# Learning a zinc-ribbon surface one mutation at a time

The binder covers a mostly greasy surface, where aromatic and aliphatic side chains from the target's helices sit beside a small strand region, with charged groups scattered around the edges and loops. The target is a zinc-ribbon domain-containing protein from unclassified Anabaena. Zinc ribbons are small folds typically held together by a zinc ion bound between cysteine-rich loops. The binder is a 94-residue minibinder that lays two helices across this surface.

Target sequence: MNFLFVGWLIGLIPGLTAYKKGRNFLNWWMYGHLLFIVAFPHALLLKETENSLINRGILKNCPYCAEVVKKEAKVCKHCGNQLN

Starting binder sequence: SHAAEVLADAAIHAVFPPIGIKEDERKVERLKDLAEDFKEEAKEEEKKNPKKAKKLKEDIKEIEEVIKDLEADVKTMKIVAKISVIIHIALLLN

Folding the sequences together gives this model.
């Protein structure tokens, strides 16, 4: 009787689906592990988050702290490092 | 044992989701700050370069949609955490 362990494995499906769309993996894994029937359809309907903004050229990631900044930013407001 | 498994799972669901929720709330704050920066720039550019101001307003809309989606995620995860408590209690009673 390992229904909790099987749920742990099944939760990876919504977890990875949501993670590809920029959501928190652990939170979506736990959602899917516990409530798979709701979590998986929900994960399929998610939109991309910050990645869509980066792909459209609106924002970029700071190479030093990984925070999002304006595409044109010369200094990261979060870590203070020079950007190009 | 069943009880040990349920309690271990309950502990995981109590400890890890708050960390991810706080991380997402920080992302929302940073995106809101960026949207405000874009709004200020759009206001400054409105008379000098209306085409640039229009582009900035479209970008603001995109950022705000992402903020809305991420806020919905946070809200969902808070609800799931509450439901998790109820589910684990029910599992312990069975």

Both the structures and the outcomes here were computed, not measured: a structure prediction model was run on each variant, and the effect of a mutation was read from how the modelled interface compared with that of the template, meaning the best design so far.

In the starting model, binder helix 1 placed His13, Phe16 and Pro17 around target Met30, while Leu34 and Phe38 covered the target strands near Leu59 and Val68. Binder helix 2 set Ile63 and Val66 against target Leu53, and Met77 and Val80 against target Tyr31. Charged pairs ringed this core, including binder Arg30 with target Glu67 and binder Asp73 with target Arg23. The starting design was the first template.

## Trial 1: E62D

Judged against the template, the E62D variant's predicted hold on the target was neither firmer nor looser, so the template stayed. Position 62 lies on binder helix 2, where Glu62 paired with target Arg56 and rested against target Ile58. Asp62 kept both contacts, and binder Glu65 gained a salt bridge to target Lys47. The shorter acid carries the same charge, which probably explains the small effect.

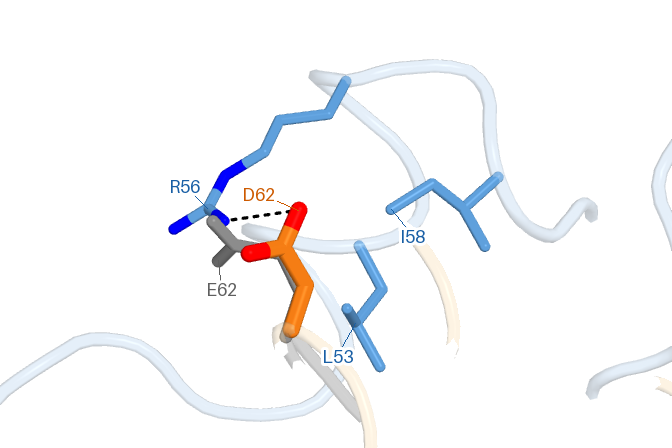
Close-up of E62D, with the old side chain in gray, the new one in orange and target residues Leu53, Arg56 and Ile58 in blue. Here and below, any dashes link polar atoms that lie close in one sampled model; the description keeps to bonds found in a majority of the models.

## Trial 2: I63F

With the template as the baseline, I63F was predicted to keep affinity for the target at the same level, and it was not carried forward. Ile63, on helix 2, sat against target Leu53 and Ile58. Phe63 held both and added target Leu59. Elsewhere, binder Leu34 lost its contacts with target Leu59 and Val68, and binder Lys27 gained a salt bridge to target Glu50. One nonpolar side chain had replaced another, and the gains and losses may have offset each other.

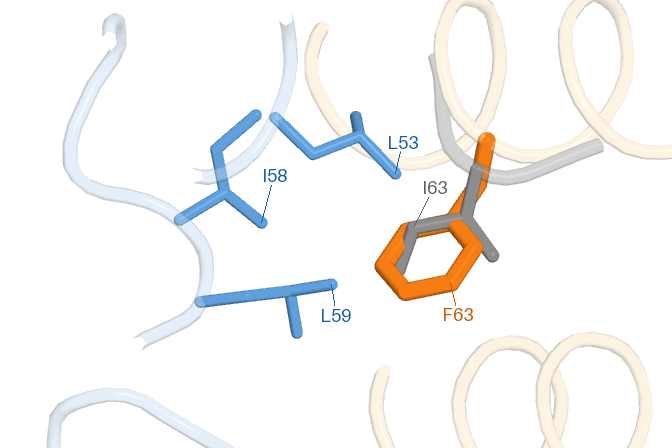
Close-up of I63F with target residues Leu53, Ile58 and Leu59.

## Trial 3: L31Y/T76D/L91I

In the presence of L31Y/T76D/L91I, predicted binding to the target appeared unaffected, and the template was retained. On helix 1, Leu31 had only grazed the target; the new tyrosine hydrogen-bonded to target Glu50 and lay against target Leu53. On helix 2, Asp76 kept the old threonine's contact with target His42 but lost the one with target Tyr31. Position 91 had no steady contact before or after. A gain at 31 may have been balanced by the loss at 76, but the three mutations cannot be separated.

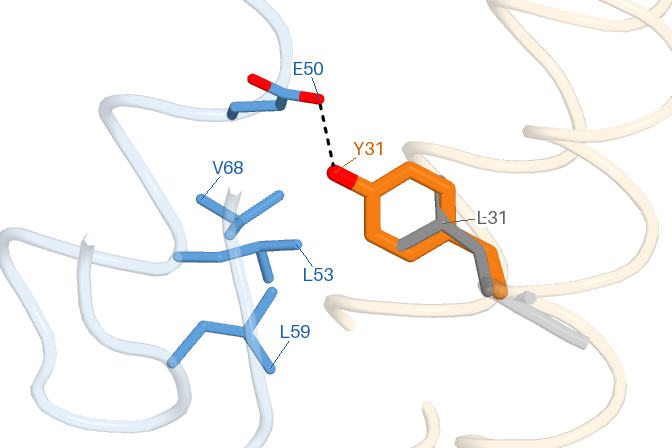
Close-up of L31Y with target residues Glu50, Leu53, Leu59 and Val68.

## Trial 4: E5R

Judged against the template, the E5R variant's modelled grip on the target was neither firmer nor looser, and the template did not change. Position 5 is near the start of helix 1, at the margin of the interface. Glu5 made only marginal contact with target Asn2 and Leu4, and Arg5 did little more, adding a light touch on target Phe5. With so little contact on either side, even a reversal of charge probably had little to act on.

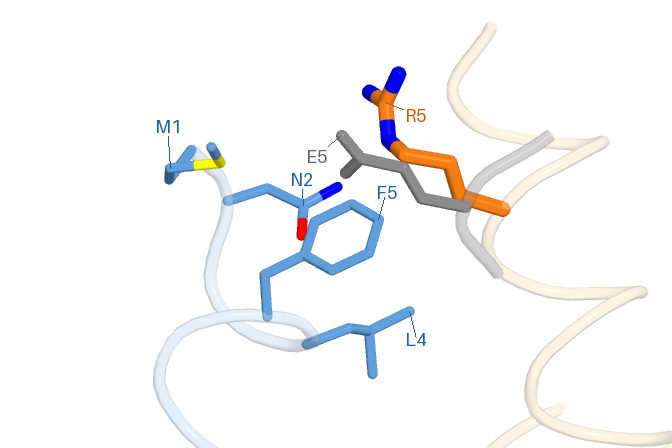
Close-up of E5R with target residues Met1, Asn2, Leu4 and Phe5.

## Trial 5: E62K

With the template as the baseline, E62K was expected to leave affinity for the target where it was, and the mutation was set aside. It replaced the salt bridge between binder Glu62 and target Arg56 with two like charges close together. Lys62 still lay against target Arg56 and Ile58, and binder Leu34 exchanged contacts with target Val68 and Val69 for one with target Lys70. The contacts alone do not explain why losing an ion pair cost so little; the retained packing may have helped.

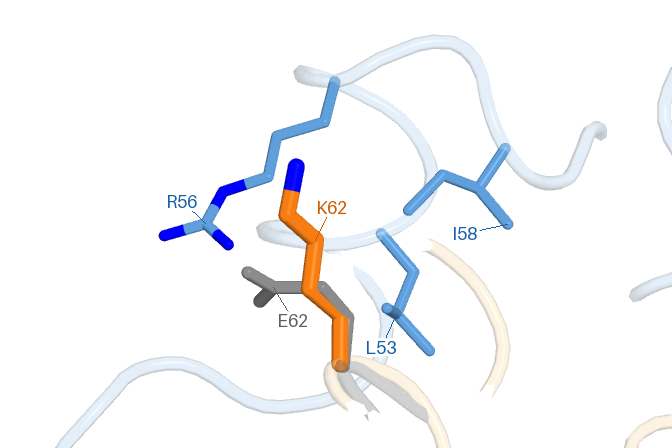
Close-up of E62K with target residues Leu53, Arg56 and Ile58.

## Trial 6: P17K

In the presence of P17K, predicted binding to the target appeared unchanged, and the template stood. Pro17, on helix 1, rested on target Met30. Lys17 kept that contact, and its side chain hydrogen-bonded to the backbone of target Asn27. Binder His13 also reached target Trp8, but Ile12 lost target Met30 and Leu34 lost target Val68. The new polar contact was probably offset by the lost nonpolar ones.

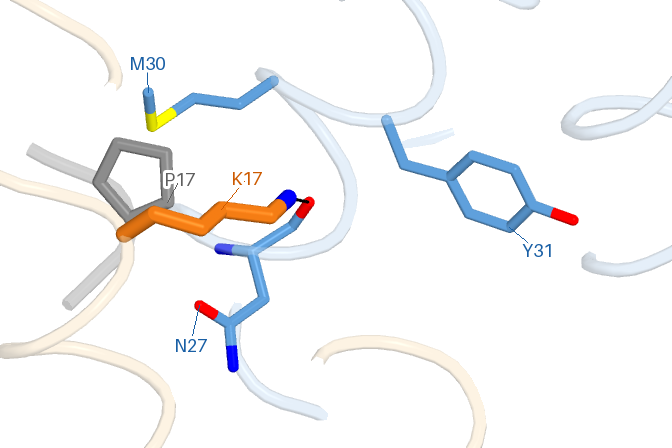
Close-up of P17K with target residues Asn27, Met30 and Tyr31.

## Trial 7: R30K

Judged against the template, the R30K variant's predicted hold on the target was neither firmer nor looser, so the mutation was not kept. Arg30, on helix 1, paired with target Glu67 and lay against target His78. Lys30 preserved the salt bridge and the histidine contact, though it no longer packed along Glu67, and binder Leu34 lost target Val68 and Val69. The retained positive charge is the likeliest reason for the small effect.

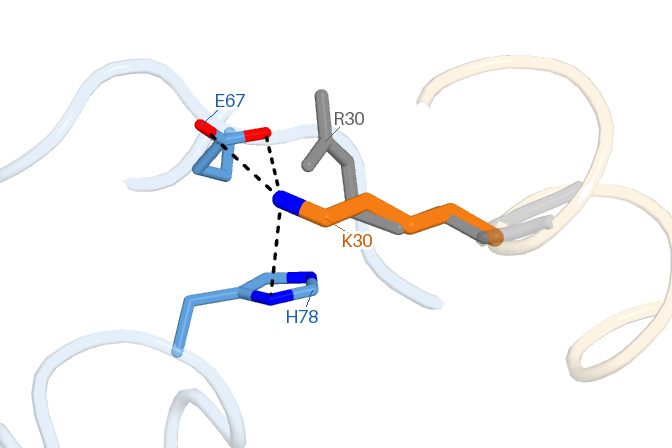
Close-up of R30K with target residues Glu67 and His78.

## Trial 8: E5M/E41R/D73A

With the template as the baseline, E5M/E41R/D73A was predicted to lower affinity for the target, and the template remained. Met5 settled onto target Asn2 and Leu4. On the same helix, Arg41 gave up the salt bridge to target Lys70 and paired with target Glu72 instead. On helix 2, Ala73 lost the salt bridge to target Arg23 and the hydrogen bond to target Trp28. Losing acids that faced basic target residues is a plausible cause, but the trial does not show which mutation was responsible.

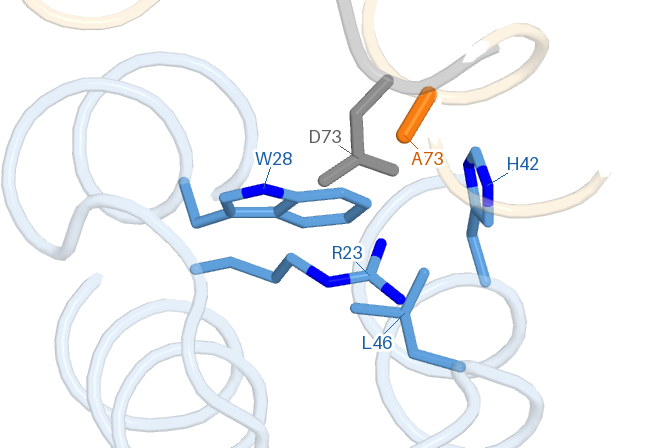
Close-up of D73A with target residues Arg23, Trp28, His42 and Leu46.

## Trial 9: D9N/I12L/E62D

In the presence of D9N/I12L/E62D, predicted binding to the target appeared enhanced, and the triple variant became the new template. Near the start of helix 1, Asp9 had hydrogen-bonded to target His33; Asn9 instead hydrogen-bonded to target Trp8 and touched target Leu4. Leu12 moved from target Met30 to target Trp8. Asp62 kept its partners, Arg56 and Ile58. E62D alone had made no difference in Trial 1, so the gain probably came from the new contacts around Trp8, though D9N and I12L were not tested apart.

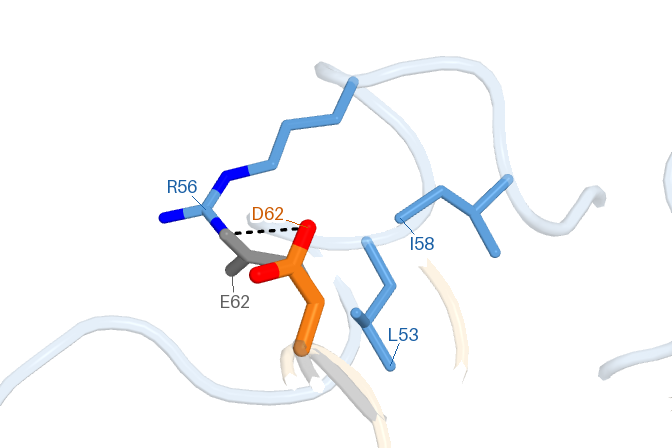
Close-up of E62D with target residues Leu53, Arg56 and Ile58.

## Trial 10: N9Y/G20L/D62A

Judged against the new template, the N9Y/G20L/D62A variant's predicted hold on the target was far looser, and the template was kept. Asn9 had touched target Leu4 and Trp8, Gly20 had sat lightly by target Asn24 and Asn27, and Asp62 had paired with target Arg56. The model could not place the altered binder with confidence, so there are no new contacts to interpret. Two larger side chains and a lost charge arrived together, and the blame cannot be divided among them.

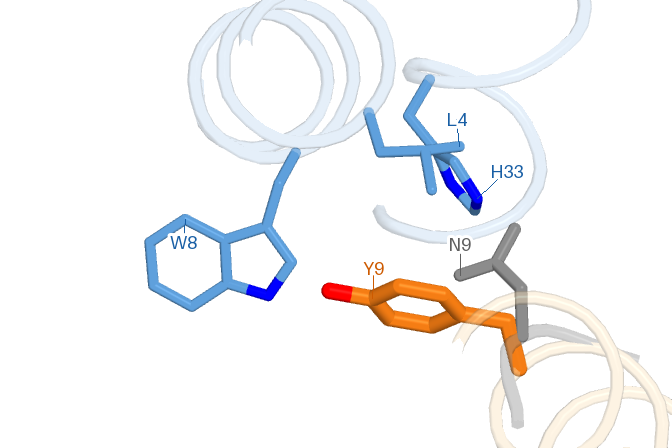
Close-up of N9Y with target residues Leu4, Trp8 and His33.

## Trial 11: F16S

With the template as the baseline, F16S was predicted to lower affinity for the target sharply, and it was rejected. Phe16, in the middle of the helix 1 contact, lay against target Leu26 and Met30. Ser16 kept only Met30. New contacts appeared nearby, including a hydrogen bond from binder Asn9 to target His33, but they did not make up for the change. A small polar side chain is probably a poor substitute for an aromatic ring against two nonpolar residues.

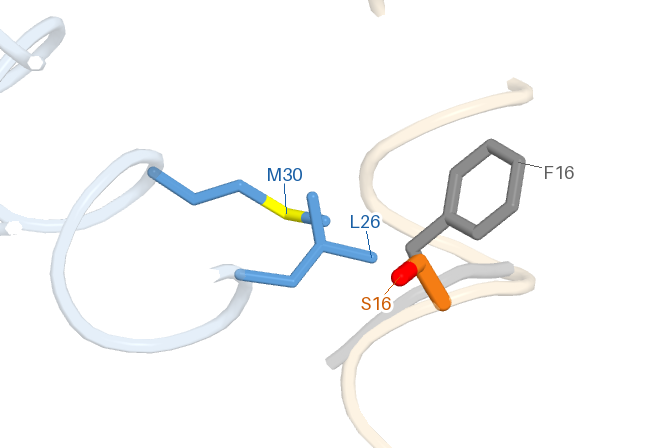
Close-up of F16S with target residues Leu26 and Met30.

## Trial 12: I87V

In the presence of I87V, predicted binding to the target appeared unaffected, and the template continued unchanged. Ile87 lies towards the end of helix 2, where its one contact was with target Leu34. Val87 made the same contact. The two side chains are both nonpolar and differ little in size, which probably accounts for the result.

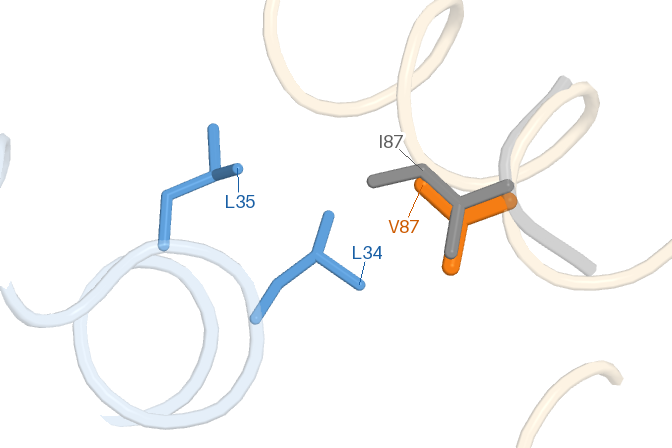
Close-up of I87V with target residues Leu34 and Leu35.

## Trial 13: L34V/E65Q/I87V

Judged against the template, the L34V/E65Q/I87V variant's modelled grip on the target was looser, and the template held its place. On helix 1, binder Leu34 had covered target Leu59 and Val68; Val34 only grazed Leu59. On helix 2, Gln65 lost the salt bridge to target Lys47, while Val87 kept its contact with target Leu34. I87V had been neutral alone, so suspicion falls on the other two, perhaps on the smaller side chain at 34, but neither was isolated here.

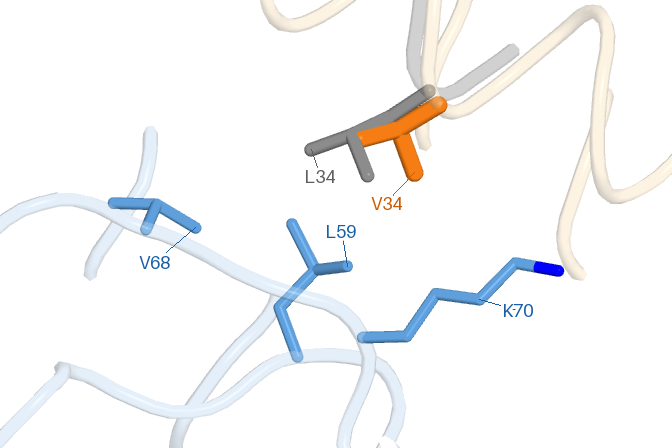
Close-up of L34V with target residues Leu59, Val68 and Lys70.

## Trial 14: D24T

With the template as the baseline, D24T was predicted to raise affinity for the target, and it was carried forward into a new template. Position 24, on helix 1, only brushed target Asn24, and it did so equally with aspartate or threonine. Elsewhere, binder Lys27 gained a hydrogen bond to the backbone of target Gly22, and binder Asp73 exchanged its salt bridge with target Arg23 for a hydrogen bond to target Trp28. These mixed changes do not clearly explain the gain.

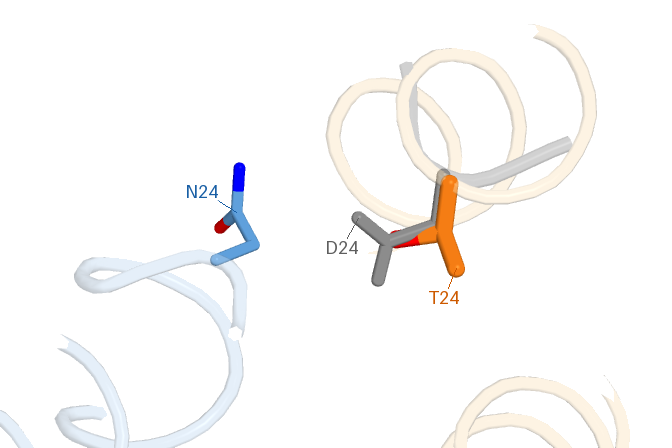
Close-up of D24T with target residue Asn24.

## Trial 15: K27R

In the presence of K27R, predicted binding to the target appeared enhanced, and the variant became the template. Lys27, on helix 1, had hydrogen-bonded to the backbone of target Gly22. Arg27 kept that bond and added a hydrogen bond to target Thr49 and a salt bridge to target Glu50. Binder Asp73 also regained its salt bridge to target Arg23. Arginine can form several polar contacts at once, which probably suits this mixed polar and acidic patch.

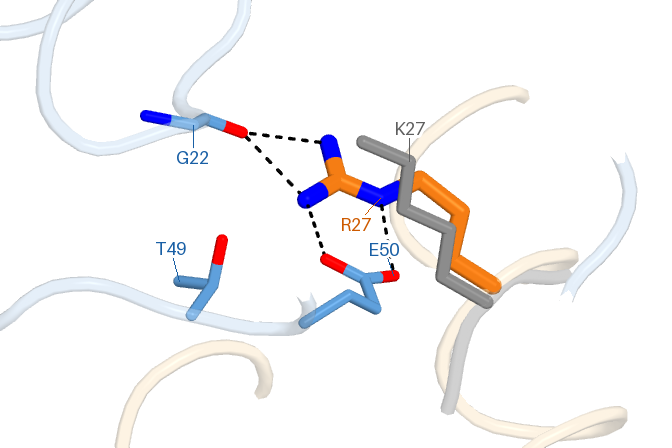
Close-up of K27R with target residues Gly22, Thr49 and Glu50.

## Trial 16: I63W

Judged against the template, the I63W variant's predicted hold on the target was far looser, and the template was unchanged. Ile63 had packed against target Leu53 and Ile58. Trp63 kept Leu53, lost Ile58 and touched target Leu59, while binder Leu34 lost its contacts with target Leu59, Val68 and Val69. Phenylalanine had been tolerated here in an earlier template, so the still larger tryptophan was probably too bulky for the site.

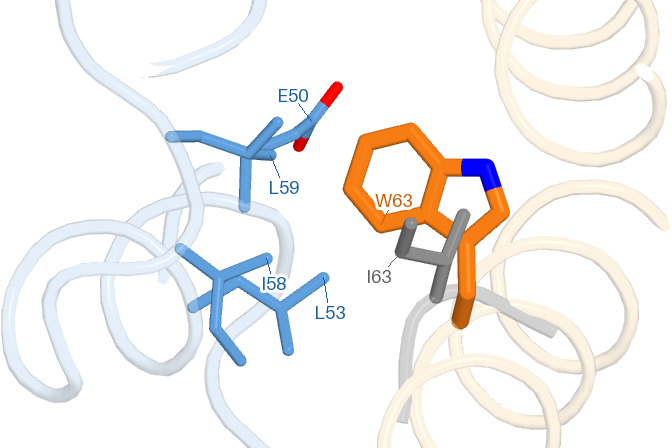
Close-up of I63W with target residues Glu50, Leu53, Ile58 and Leu59.

## Trial 17: E65I

With the template as the baseline, E65I was predicted to keep affinity for the target at the same level, and it was not adopted. Glu65, on helix 2, had formed a salt bridge with target Lys47. Ile65 had no steady contact with the target, and binder Asp73 lost its salt bridge to target Arg23 as well. The modelled pairing with Lys47 therefore seems to contribute little.

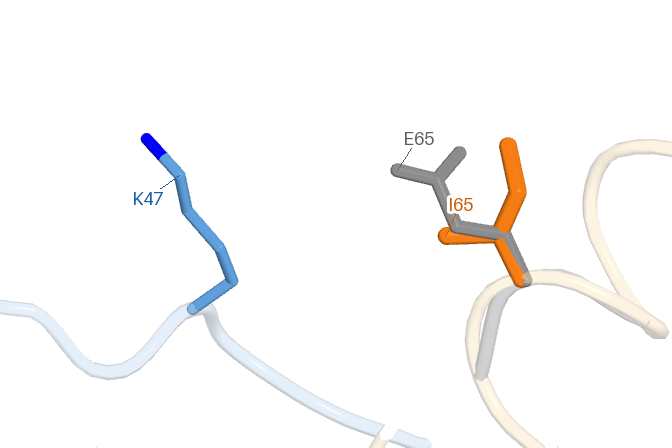
Close-up of E65I with target residue Lys47.

## Trial 18: L31Q

In the presence of L31Q, predicted binding to the target appeared unaffected, and the template was left alone. Leu31, on helix 1, had rested on target Glu50. Gln31 only skimmed Glu50, Leu53, Leu59 and Val68, and binder Leu34 lost target Val68. The original contact was slight, so replacing a nonpolar side chain with a polar one probably changed little.

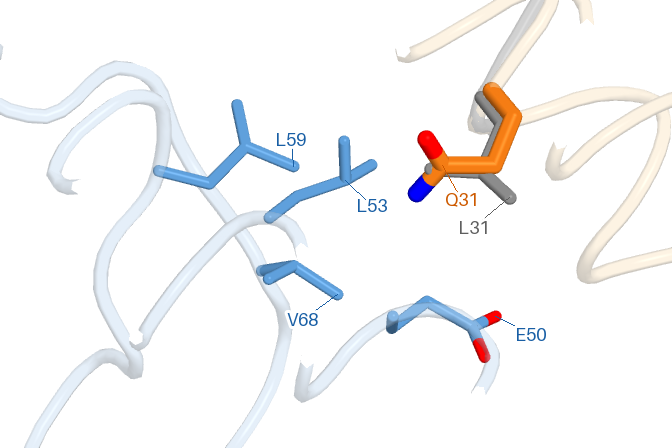
Close-up of L31Q with target residues Glu50, Leu53, Leu59 and Val68.

## Trial 19: L31I/I63P/E65D

Judged against the template, the L31I/I63P/E65D variant's predicted hold on the target was far looser, and the template was not replaced. Ile31 kept its contact with target Glu50. Pro63 kept target Leu53 but lost target Ile58, and Asp65 lost target Lys47. Binder Arg30 also lost its packing on target Glu67 and His78. Other changes at 31 and 65 had been neutral, so I63P is the main suspect, since proline tends to disrupt helices, but it was not tested alone.

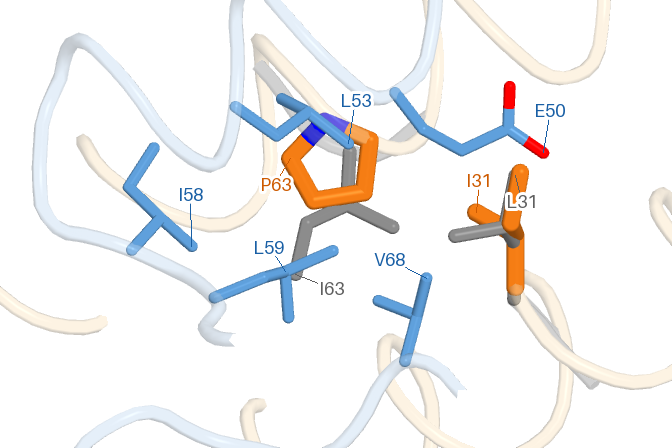
Close-up of L31I and I63P with target residues Glu50, Leu53, Ile58, Leu59 and Val68.

## The final design

The overall best was the template set in Trial 15, which carries D9N/I12L/D24T/K27R/E62D relative to the start. Its predicted hold on the target was far firmer than that of the starting design, and its interface was modelled with confidence.

Final binder sequence: SHAAEVLANAALHAVFPPIGIKETERRVERLKDLAEDFKEEAKEEEKKNPKKAKKLKEDIKDIEEVIKDLEADVKTMKIVAKISVIIHIALLLN

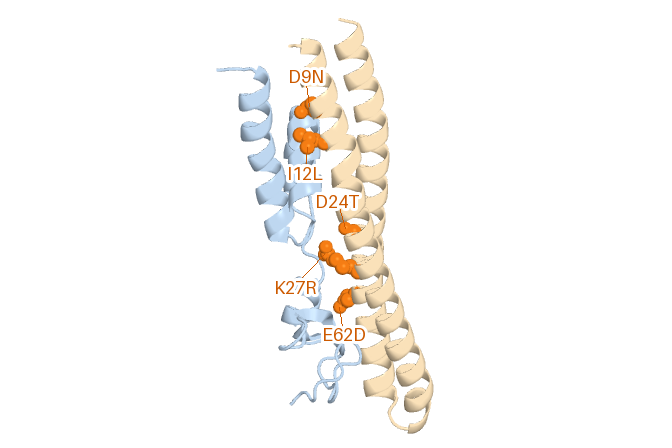
The whole final complex, with the target in pale blue, the binder in pale orange and the side chains that differ from the start as orange spheres.

## What this target wants from a binder

The predictions favor a nonpolar core with well-placed polar groups around it. On helix 1, position 16 calls for a large aromatic side chain against target Leu26 and Met30; serine there was predicted to be very costly. Asparagine at 9 and leucine at 12 look favorable beside target Trp8, though their shares of the gain are unknown. Leucine at 34 appears worth keeping over the target strands, but valine was tried there only in company.

Position 27 favors arginine, which can engage target Gly22, Thr49 and Glu50 together. Threonine at 24 was also favored, for reasons the contacts leave open. On helix 2, position 63 suits a medium-sized nonpolar side chain: isoleucine served well and phenylalanine was tolerated, while tryptophan is best avoided and proline is suspect.

The acids at 41 and 73 face basic target residues and seem worth keeping, although their replacements were tested only together. Other positions looked forgiving. Position 62 accepted glutamate, aspartate or lysine, position 30 accepted either basic residue, and single changes at 5, 17, 31, 65 and 87 made little difference. An added salt bridge at the rim, such as the one to target Lys47, is therefore no assurance of a better predicted score. The combination of tyrosine at 9, leucine at 20 and alanine at 62 should be avoided as a set, since its failing member is unknown. Whether any of these designs binds in reality remains untested.